User: The target is the bacterial disulfide-bond oxidoreductase YfcG: MTLKIYGAPRSRAFRVLWAAEELGIPYEHIPTDFQDGSKKPEFLAINPNGRIPAIDDGGFHLFESLAITMYLAKKHGGAKLYPATPEAEACLWQWSLWGANEIELPLVQWIGNRYVLPPDKRSETIAAEAEAKLPRPLAVLDAHLANRQYMVGDAFTIADLNVASLLYTAWFNKADLSRWPNVKAWLDRILARPGALKARKLREV

The starting antibody Fv is: VH: QITLKESGPTLVKPTQTLTLTCTVSGFSLENSGVHWIRQPPGKALEWLGVIRSDDNKLYNAAFMSRLTITKDNSKNQVVLTMNNMDPVDTATYYCARALEVNPQLGYWGQGTLVTVSS VL: DIQMTQSPSSLSASVGDRVTITCKASQDISAFVAWYQQKPGKAPKLLIYDASTRYTGVPDRFSGSGYGTDFTFTISSLQPEDIATYFCQQSYRRTGTFGQGTKLEIK

Structure prediction before any mutation:
């Protein structure tokens, strides 16, 4: 009956936990690490890739964090988080896929090698390469947000959640976002939402 | 079909409080915000404020000391309250909604003329 | 605040004429201008957004162009039903500032 969310809050599971909190749906968070827990036979039955996050929703298994957030928003959101017109739905997928393809890896590399990894495990080469890749997609996002409060239309949607979650570690570690003031202002608003604060408590402790 | 309709008094005395209601149909207030705009006779449109789907509000600085926007999602209603009305506040008042994916105001109510006079 | 200065304030033209209305922003607003038509006693109707994109159902005779601070709205062949006041609006800032309008009349 209860939705089960497998993963660690300091992982891509963060966006799934955040989606559940925004939707106000009951869930059981099952802590699962990427090294050991995700490799056990019982987890591989849920996600054969051995990666987190994954869900079990009454026997329905799903992996890919962005697919999971879209599924939860569509199933439980009603008019909330998931606007139903074809154009709005297309934009939800556009920004989510764009974020995964253009932002996620270089952002993880940037923040890991400048702020998060132990100093002896940081690479200047990897950080510099990430810093060279990020200005283009961040400029696209910044321009998009110049005349908007939200990613799609005039409401908070799963697109805001998905894209903001990709940028969370940069925002939390106070990386310099002054080149992209609209992105910074939007992150400040979006990550201060009550649902975001609940999910952030799971990873910030 | 998306519609918005303004209702309330058409005559208000100076110093009184104006209360206007925007009743919406064809969409949910949980999925889009509603803007208020006014137009004094023969003059430009003036944006007053917005209440967003998540109850976040923004007001035009020129009006924010006397302006309140609230909503009731279950009644499909957004309410504009404007204190201390003056004859210069005589205008047609509109509620409006943005396009589905763009921020421009594509859906407007028919408007209601409010006259402020003694 | 971003000021939108619209010209002319009024305009008279014949059916079939090409009509041009301009709008100037007090600062660079990229392409973020919208154009509205307002007939007497009616609410504004969105025609053009993002400087040049026609809204759904808007006839091809209506067009817009411009970037930065200078924007143009054109009716390529004026029709009798086009009698209205036309407004520009900056859509660069959330509070959205409107031009003062151009009253269009048929000779």
């Amino acid at each position: 009956m209860t939705l089960k969310i497998y993963g660690a809050p300091r992982s891509r599971a963060f966006r799934v936990l955040w989606a559940a909190e925004e939707l106000g749906i009951p869930y059981e968070h099952i802590p699962t690490d990427f090294q050991d827990g995700s490799k056990k036979p019982e987890f591989l039955a849920i996600n054969p890739n051995g990666r987190i996050p994954a869900i079990d929703d009454g026997g329905f298994h799903l992996f890919e964090s962005l697919a999971i957030t879209m599924y939860l928003a569509k199933k439980h959101g009603g008019a909330k988080l998931y606007p139903a017109t074809p154009e709005a739905e297309a934009c939800l997928w556009q920004w989510s896929l764009w974020g995964a393809n253009e932002i996620e890896l270089p952002l993880v590399q940037w923040i890991g090698n400048r702020y998060v990894l132990p100093p002896d495990k940081r690479s200047e080469t990897i950080a510099a390469e990430a810093e060279a890749k990020l200005p283009r997609p961040l400029a696209v996002l910044d321009a998009h947000l110049a005349n908007r409060q939200y990613m799609v239309g005039d409401a908070f949607t799963i697109a805001d959640l998905n894209v903001a979650s990709l940028l969370y570690t940069a925002w939390f570690n106070k990386a310099d976002l002054s080149r992209w003031p609209n992105v910074k202002a939007w992150l400040d608003r979006i990550l201060a939402r009550p649902g975001a604060l609940k999910a952030r408590k799971l990873r910030e402790v | 079909q998306i519609t918005l309709k303004e209702s309330g008094p058409t005559l208000v005395k100076p110093t009184q409080t104006l209360t206007l209601t925007c009743t919406v149909s064809g969409f949910s207030l949980e999925n889009s915000g509603v803007h208020w705009i006014r137009q004094p006779p023969g003059k430009a449109l003036e944006w007053l404020g917005v209440i967003r789907s998540d109850d976040n509000k923004l007001y035009n600085a020129a009006f924010m000391s006397r302006l309140t926007i609230t909503k009731d999602n279950s009644k499909n209603q957004v309410v504009l309250t404007m204190n201390n009305m003056d004859p210069v506040d005589t205008a047609t008042y509109y509620c409006a909604r943005a396009l589905e994916v763009n921020p421009q105001l594509g859906y407007w109510g028919q408007g209601t003329l409010v006259t402020v006079s003694s | 605040d971003i000021q939108m200065t619209q010209s002319p304030s009024s305009l008279s033209a014949s059916v079939g004429d090409r009509v041009t209305i301009t709008c100037k922003a007090s600062q660079d607003i990229s392409a973020f201008v919208a154009w509205y038509q307002q007939k007497p006693g009616k609410a504004p109707k969105l025609l053009i957004y993002d400087a040049s994109t026609r809204y759904t159902g808007v006839p091809d005779r209506f067009s817009g162009s411009g970037y930065g601070t200078d924007f143009t709205f054109t009716i390529s062949s004026l029709q009798p039903e086009d009698i209205a006041t036309y407004f520009c609006q900056q859509s660069y800032r959330r509070t959205g500032t409107f031009g003062q309008g151009t009253k269009l009349e048929i000779k």

Where do they meet?

Advisor: Mainly along YfcG's loop from Asn147 to Phe156, with Ala79 to Cys91 and Arg193 nearby. Numbering is sequential along each chain; antibody residues carry VH or VL, and unmarked residues are the target's. All structures and binding effects here are predictions, not experimental findings.

User: The first round is VH Asp54→Val/VL Tyr92→Leu. The aspartate hydrogen-bonds to Tyr150 and forms a salt bridge with Arg193; the tyrosine grazes Ala146 and Asn147. Is binding enhanced by this variant?

Advisor: No, predicted binding is diminished, and no reliable pose emerges. Losing the aspartate's polar bonds is a plausible cause, though neither mutation is isolated.

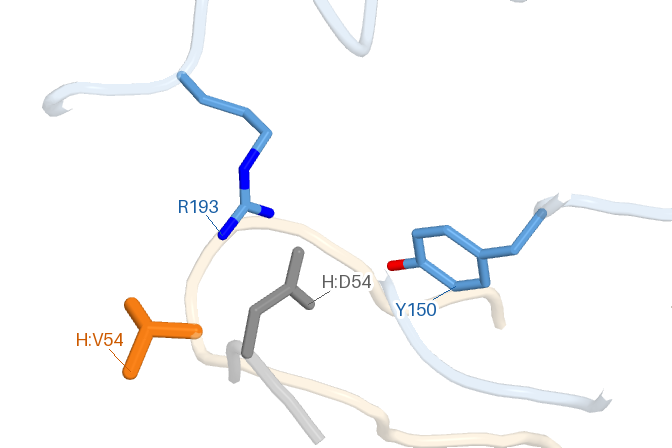
VH Asp54→Val is overlaid on the parent's pose near Tyr150 and Arg193, with the old side chain gray, the new orange and target residues blue. Dashes in these pictures mark polar contacts in a single prediction; only those that persist from model to model count as bonds in the text.

User: VH Ser28→Ala/VH Asp54→Ala replaces that same aspartate and a serine skimming Ala79. Does this variant enhance binding?

Advisor: No, it reduces predicted binding and leaves the pose uncertain. The missing carboxylate is again the suspect.

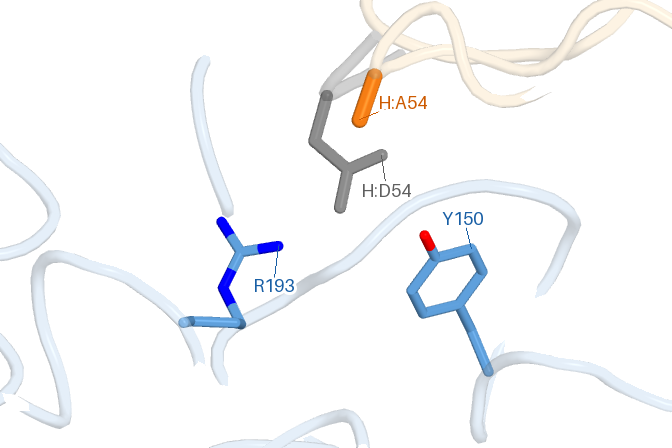
VH Asp54→Ala is shown with Tyr150 and Arg193.

User: In VH Glu100→Asp/VL Tyr92→Met, the glutamate brushes Thr85, Val152 and Gly153, and the tyrosine Ala146 and Asn147. Does the pair make the association less stable?

Advisor: No, the modelled association becomes more stable, making this the parent. VH Asp100 rests against Thr85, while VL Met92 keeps the same faint contacts. The shorter acid may fit better, but either mutation could contribute.

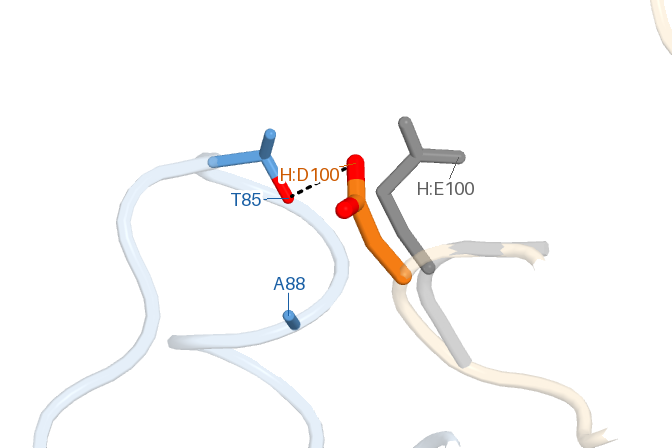
VH Glu100→Asp is shown with Thr85 and Ala88.

User: VH Asn31 lies against Ala79 and hydrogen-bonds to its backbone. Say whether VH Asn31→Phe hurts or helps.

Advisor: It hurts predicted binding greatly. No dependable pose results, perhaps because phenylalanine adds bulk and cannot make that bond.

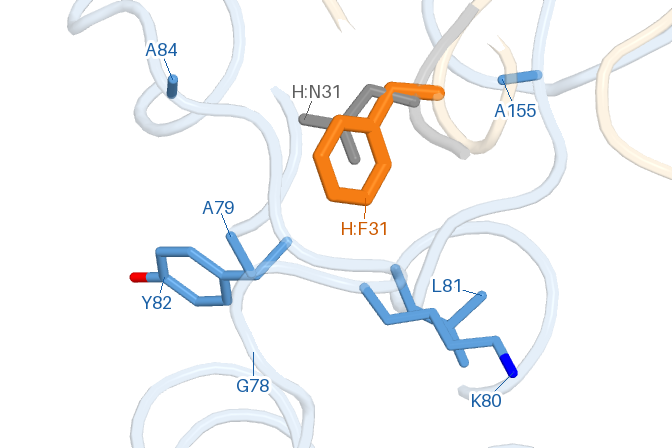
VH Asn31→Phe is shown with Ala79, Tyr82 and Ala84.

User: Next is VH Gly33→Asn/VH Val101→Tyr. The glycine grazes Asp154; the valine nestles against Glu87, Ala88 and Cys91, its backbone hydrogen-bonding to Arg148 and Gly153. Is binding enhanced?

Advisor: No, it is sharply diminished in the prediction, with no clear pose. Either larger side chain could crowd the interface.

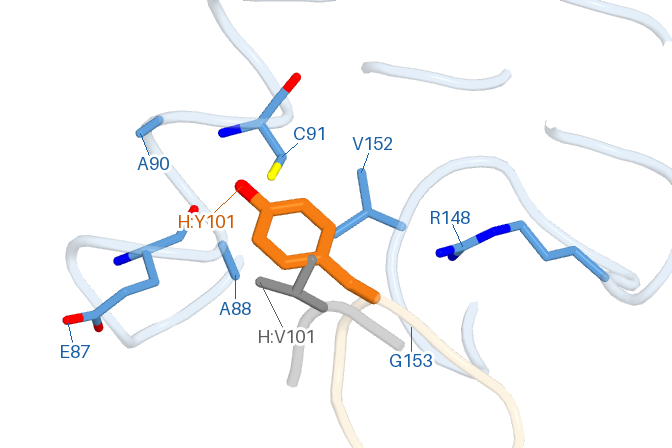
VH Val101→Tyr is overlaid on the parent's pose near Glu87, Ala88 and Cys91.

User: VH Asp54→Tyr/VH Val101→Ala changes that valine and the partner of Tyr150 and Arg193. Does this variant enhance binding?

Advisor: No, it greatly reduces computed binding, and the pose is unresolved. It probably sacrifices both the salt bridge and some packing against the target's helix.

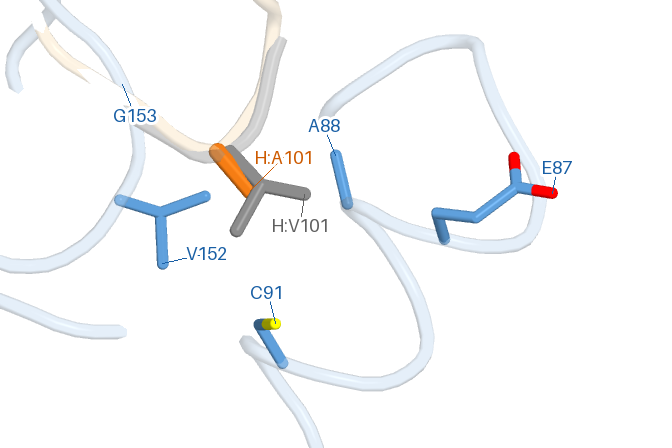
VH Val101→Ala is overlaid on the parent's pose near Glu87, Ala88 and Cys91.

User: Does VH Asn31→Tyr, replacing the amide bonded to Ala79's backbone, make the association less stable?

Advisor: Yes, it is predicted to be far less stable, with no trustworthy pose. Tyrosine's hydroxyl likely sits too far out to replace the amide's bond.

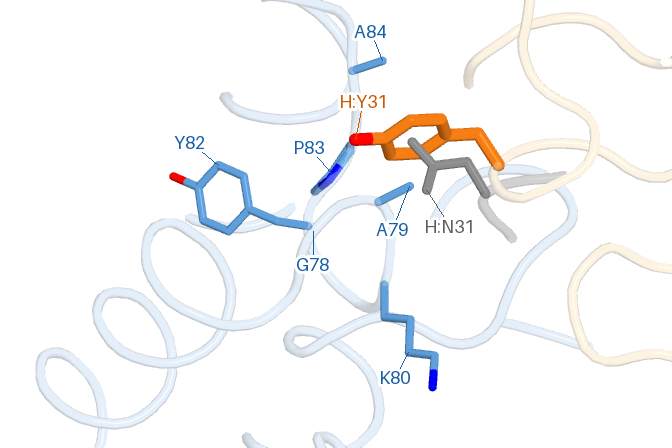
VH Asn31→Tyr is shown with Ala79, Pro83 and Ala84.

User: VH Ser53 skims Ala155 and Phe156, while VH Asp54 holds Tyr150 and Arg193. Say whether VH Ser53→Tyr/VH Asp54→Arg hurts or helps.

Advisor: It hurts severely in the model, leaving the placement uncertain. The new arginine may repel Arg193, and the tyrosine may add crowding.

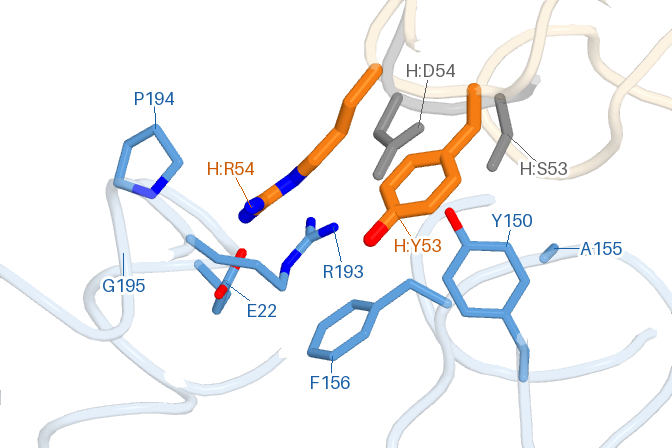
VH Ser53→Tyr/VH Asp54→Arg is overlaid on the parent's pose near Tyr150, Ala155, Phe156 and Arg193.

User: In VH His35→Gly/VH Arg52→His, the original histidine hydrogen-bonds to Asp154; the arginine forms a salt bridge with Asp154 and lies against Gln149 and Tyr150. Is binding enhanced by this pair?

Advisor: No, predicted binding is much diminished, without a reliable pose. Replacing both partners may leave Asp154's charge poorly satisfied.

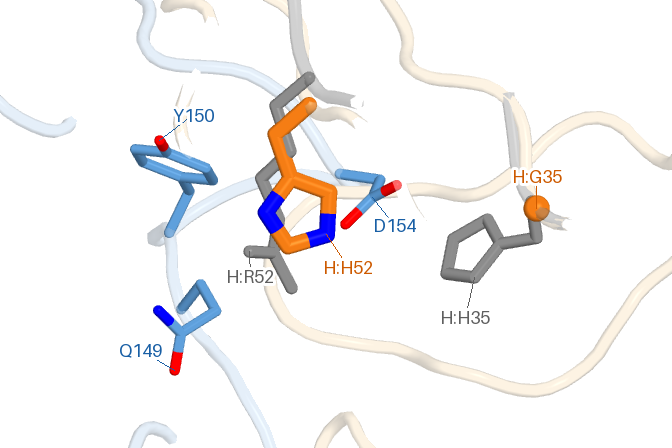
VH His35→Gly/VH Arg52→His is overlaid on the parent's pose near Gln149, Tyr150 and Asp154.

User: VH Arg52→Tyr alone replaces that arginine beside Gln149, Tyr150 and Asp154. Does it enhance binding?

Advisor: Yes, it greatly enhances predicted binding and becomes the parent. The tyrosine fits against all three, and new packing joins VH Glu30 to Ala79, VH Ser53 to Ala155 and VH Asp54 to Arg193. A closer fit apparently outweighs the lost salt bridge, perhaps because VH His35 still bonds to Asp154.

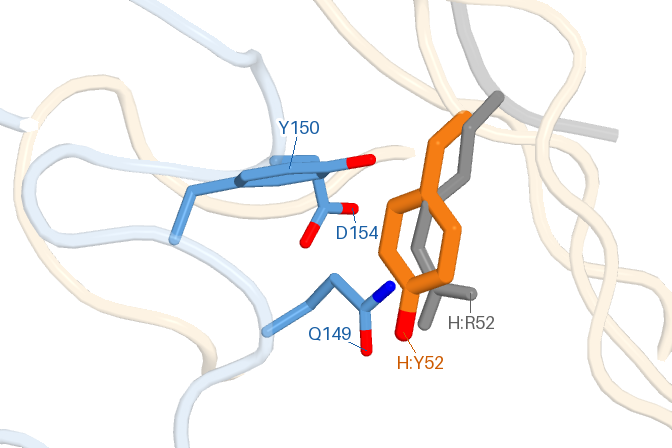
VH Arg52→Tyr is shown with Gln149, Tyr150 and Asp154.

User: VH Asn31→Ser/VH Leu99→Tyr changes Ala79's hydrogen-bond partner and a leucine grazing Gly153. Does it make the association less stable?

Advisor: Yes, far less stable in the model, with no settled pose. Serine may be too short for the bond, or tyrosine too bulky.

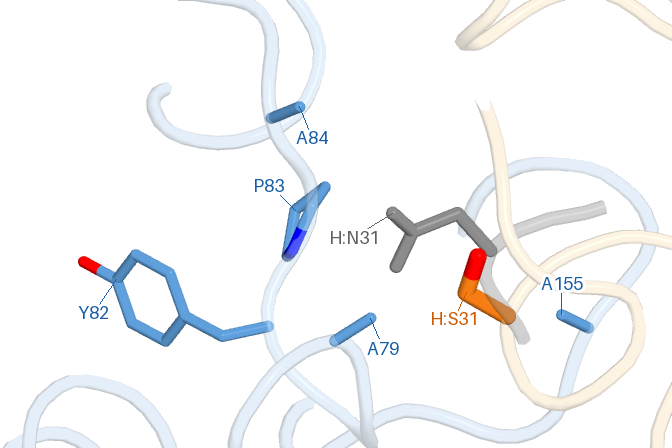
VH Asn31→Ser is shown with Ala79, Tyr82 and Pro83.

User: VH Ser28 scarcely reaches Ala79, and VL Arg93 has no lasting target contact. Say whether VH Ser28→Arg/VL Arg93→Phe hurts or helps.

Advisor: Neither: predicted binding is about the same, so the parent stays. VH Arg28 meets Ala79 and hydrogen-bonds to Gly78's backbone, while VL Phe93 stays unengaged. The contacts don't explain why no gain follows.

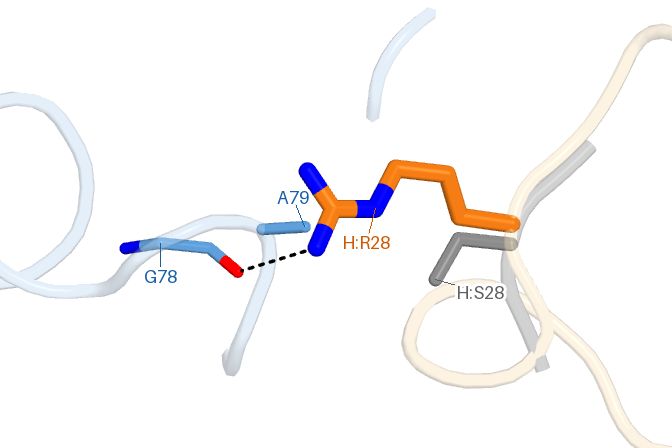
VH Ser28→Arg is shown with Gly78 and Ala79.

User: In VH Tyr52→Val/VH Pro103→Gln, the tyrosine covers Gln149, Tyr150 and Asp154, and the proline rests on Arg148. Is binding enhanced by this variant?

Advisor: No, computed binding is greatly diminished, and the pose is unclear. Losing either ring's packing could be responsible.

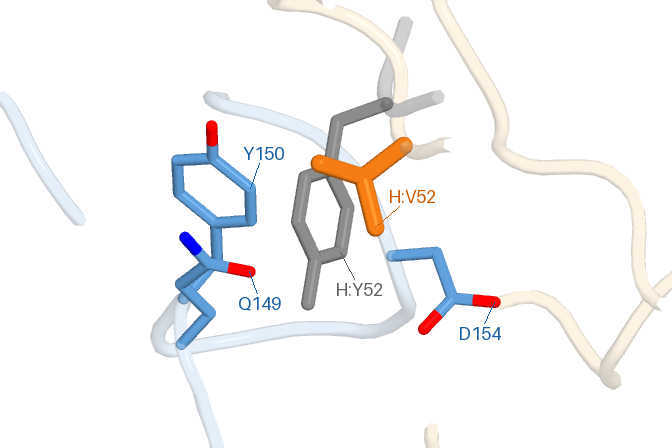
VH Tyr52→Val is shown with Gln149, Tyr150 and Asp154.

User: VH Asp54→Gly/VL Phe32→Leu removes the acid holding Tyr150 and Arg193 and a ring against Asn147. Does it enhance binding?

Advisor: No, it strongly reduces predicted binding, giving no dependable pose. That fits a need for the acid, though the lost ring may matter too.

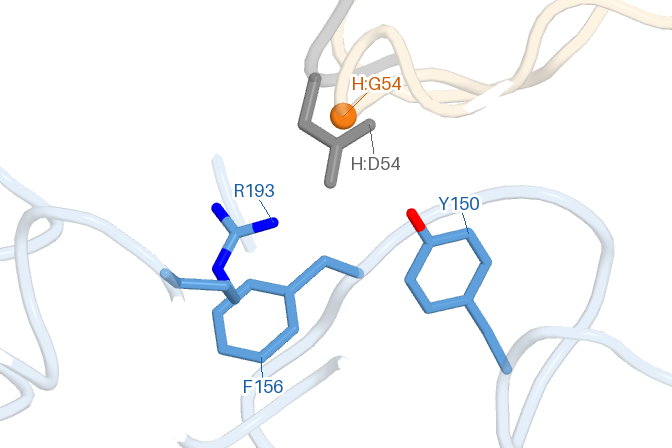
VH Asp54→Gly is shown with Tyr150, Phe156 and Arg193.

User: Does VH Asn31→His, at the hydrogen bond to Ala79, make the association less stable?

Advisor: No, modelled stability is about the same, and the parent stays. Histidine bonds to the backbones of Ala79 and Tyr82 and contacts Ala79, Pro83 and Ala84. VH Val101 loses its backbone bond to Gly153, possibly offsetting those gains.

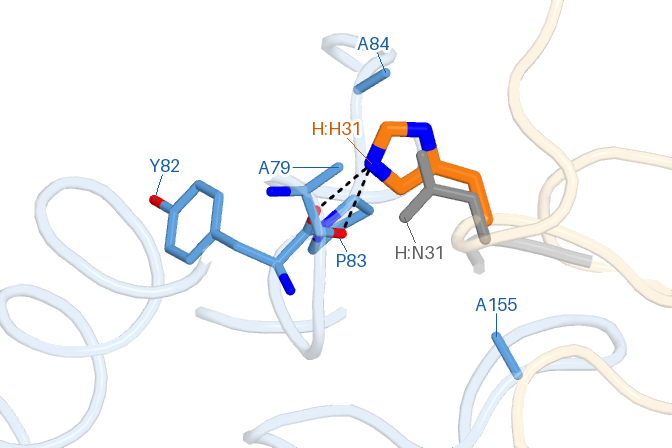
VH Asn31→His is shown with Ala79, Tyr82, Pro83 and Ala84.

User: VL Ser91's backbone hydrogen-bonds to Asn147, and VL Met92 brushes Ala146 and Asn147. Say whether VL Ser91→Ile/VL Met92→Tyr hurts or helps.

Advisor: It helps predicted binding, and this variant, with the starting tyrosine back, becomes the parent. The contacts are unchanged and don't explain the gain.

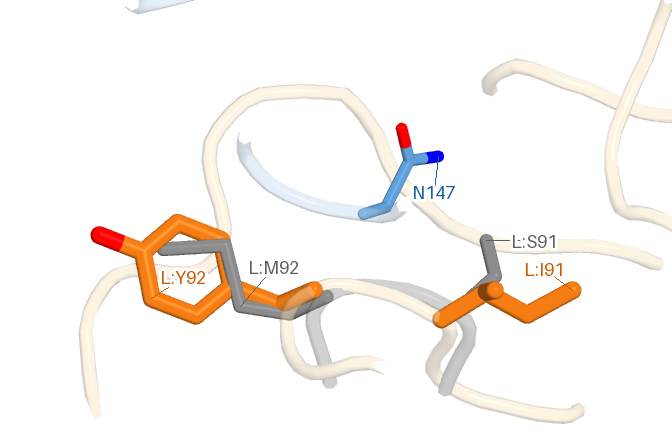
VL Ser91→Ile/VL Met92→Tyr is shown with Asn147.

User: In VH Asn31→Tyr/VL Phe32→Thr, the asparagine bonds to Ala79's backbone, and the phenylalanine lies against Ala146 and Asn147. Is binding enhanced in this round?

Advisor: No, predicted binding is diminished. VH Tyr31 contacts Ala79, Pro83 and Ala84 without the hydrogen bond, and VL Thr32 keeps only Asn147. VH Ser53 also loses its packing against Ala155. These losses seem to outweigh new packing of VH Ala98 against Asp154, VL Ile91 against Asn147 and VL Tyr92 against Ala146.

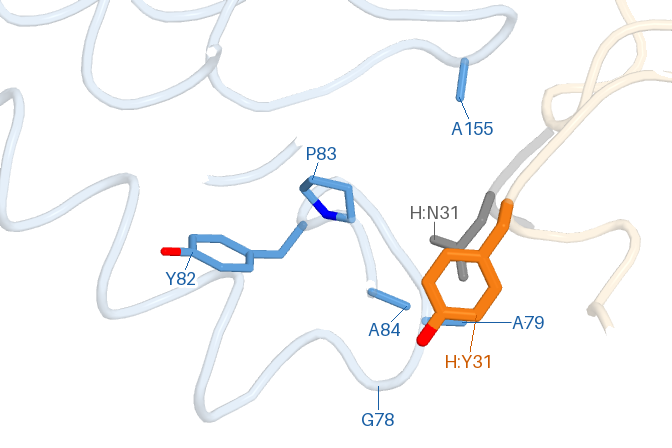
VH Asn31→Tyr is shown with Ala79, Pro83 and Ala84.

User: Which design ranks best overall?

Advisor: The one carrying VH Arg52→Tyr/VH Glu100→Asp/VL Ser91→Ile. It is predicted to bind far better than the start, with a confidently modelled interface.

Its sequence is: VH: QITLKESGPTLVKPTQTLTLTCTVSGFSLENSGVHWIRQPPGKALEWLGVIYSDDNKLYNAAFMSRLTITKDNSKNQVVLTMNNMDPVDTATYYCARALDVNPQLGYWGQGTLVTVSS VL: DIQMTQSPSSLSASVGDRVTITCKASQDISAFVAWYQQKPGKAPKLLIYDASTRYTGVPDRFSGSGYGTDFTFTISSLQPEDIATYFCQQIYRRTGTFGQGTKLEIK

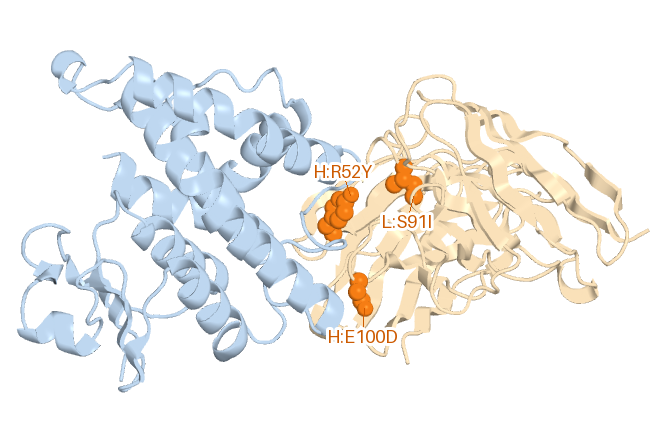
The final complex shows YfcG pale blue, the Fv pale orange and side chains differing from the start as orange spheres.

User: What does this target want from a binder?

Advisor: The predictions favor tyrosine at VH 52 across Gln149, Tyr150 and Asp154, and a compact hydrogen-bond donor, asparagine or histidine, at VH 31 for Ala79's backbone.

On evidence from paired mutations only, they also favor the acidic VH Asp54 for Tyr150 and Arg193, VH His35 for Asp154, the short VH Asp100 by Thr85, and the nonpolar VH Val101 against Glu87, Ala88 and Cys91. VH Pro103, VL Phe32 and VL Ile91 hold the stretch from Ala146 to Arg148.

They disfavor phenylalanine or tyrosine at VH 31 and, less certainly, removing or reversing the charge at VH 54, resizing VH 101, or stripping the rings that lie against the target's loop.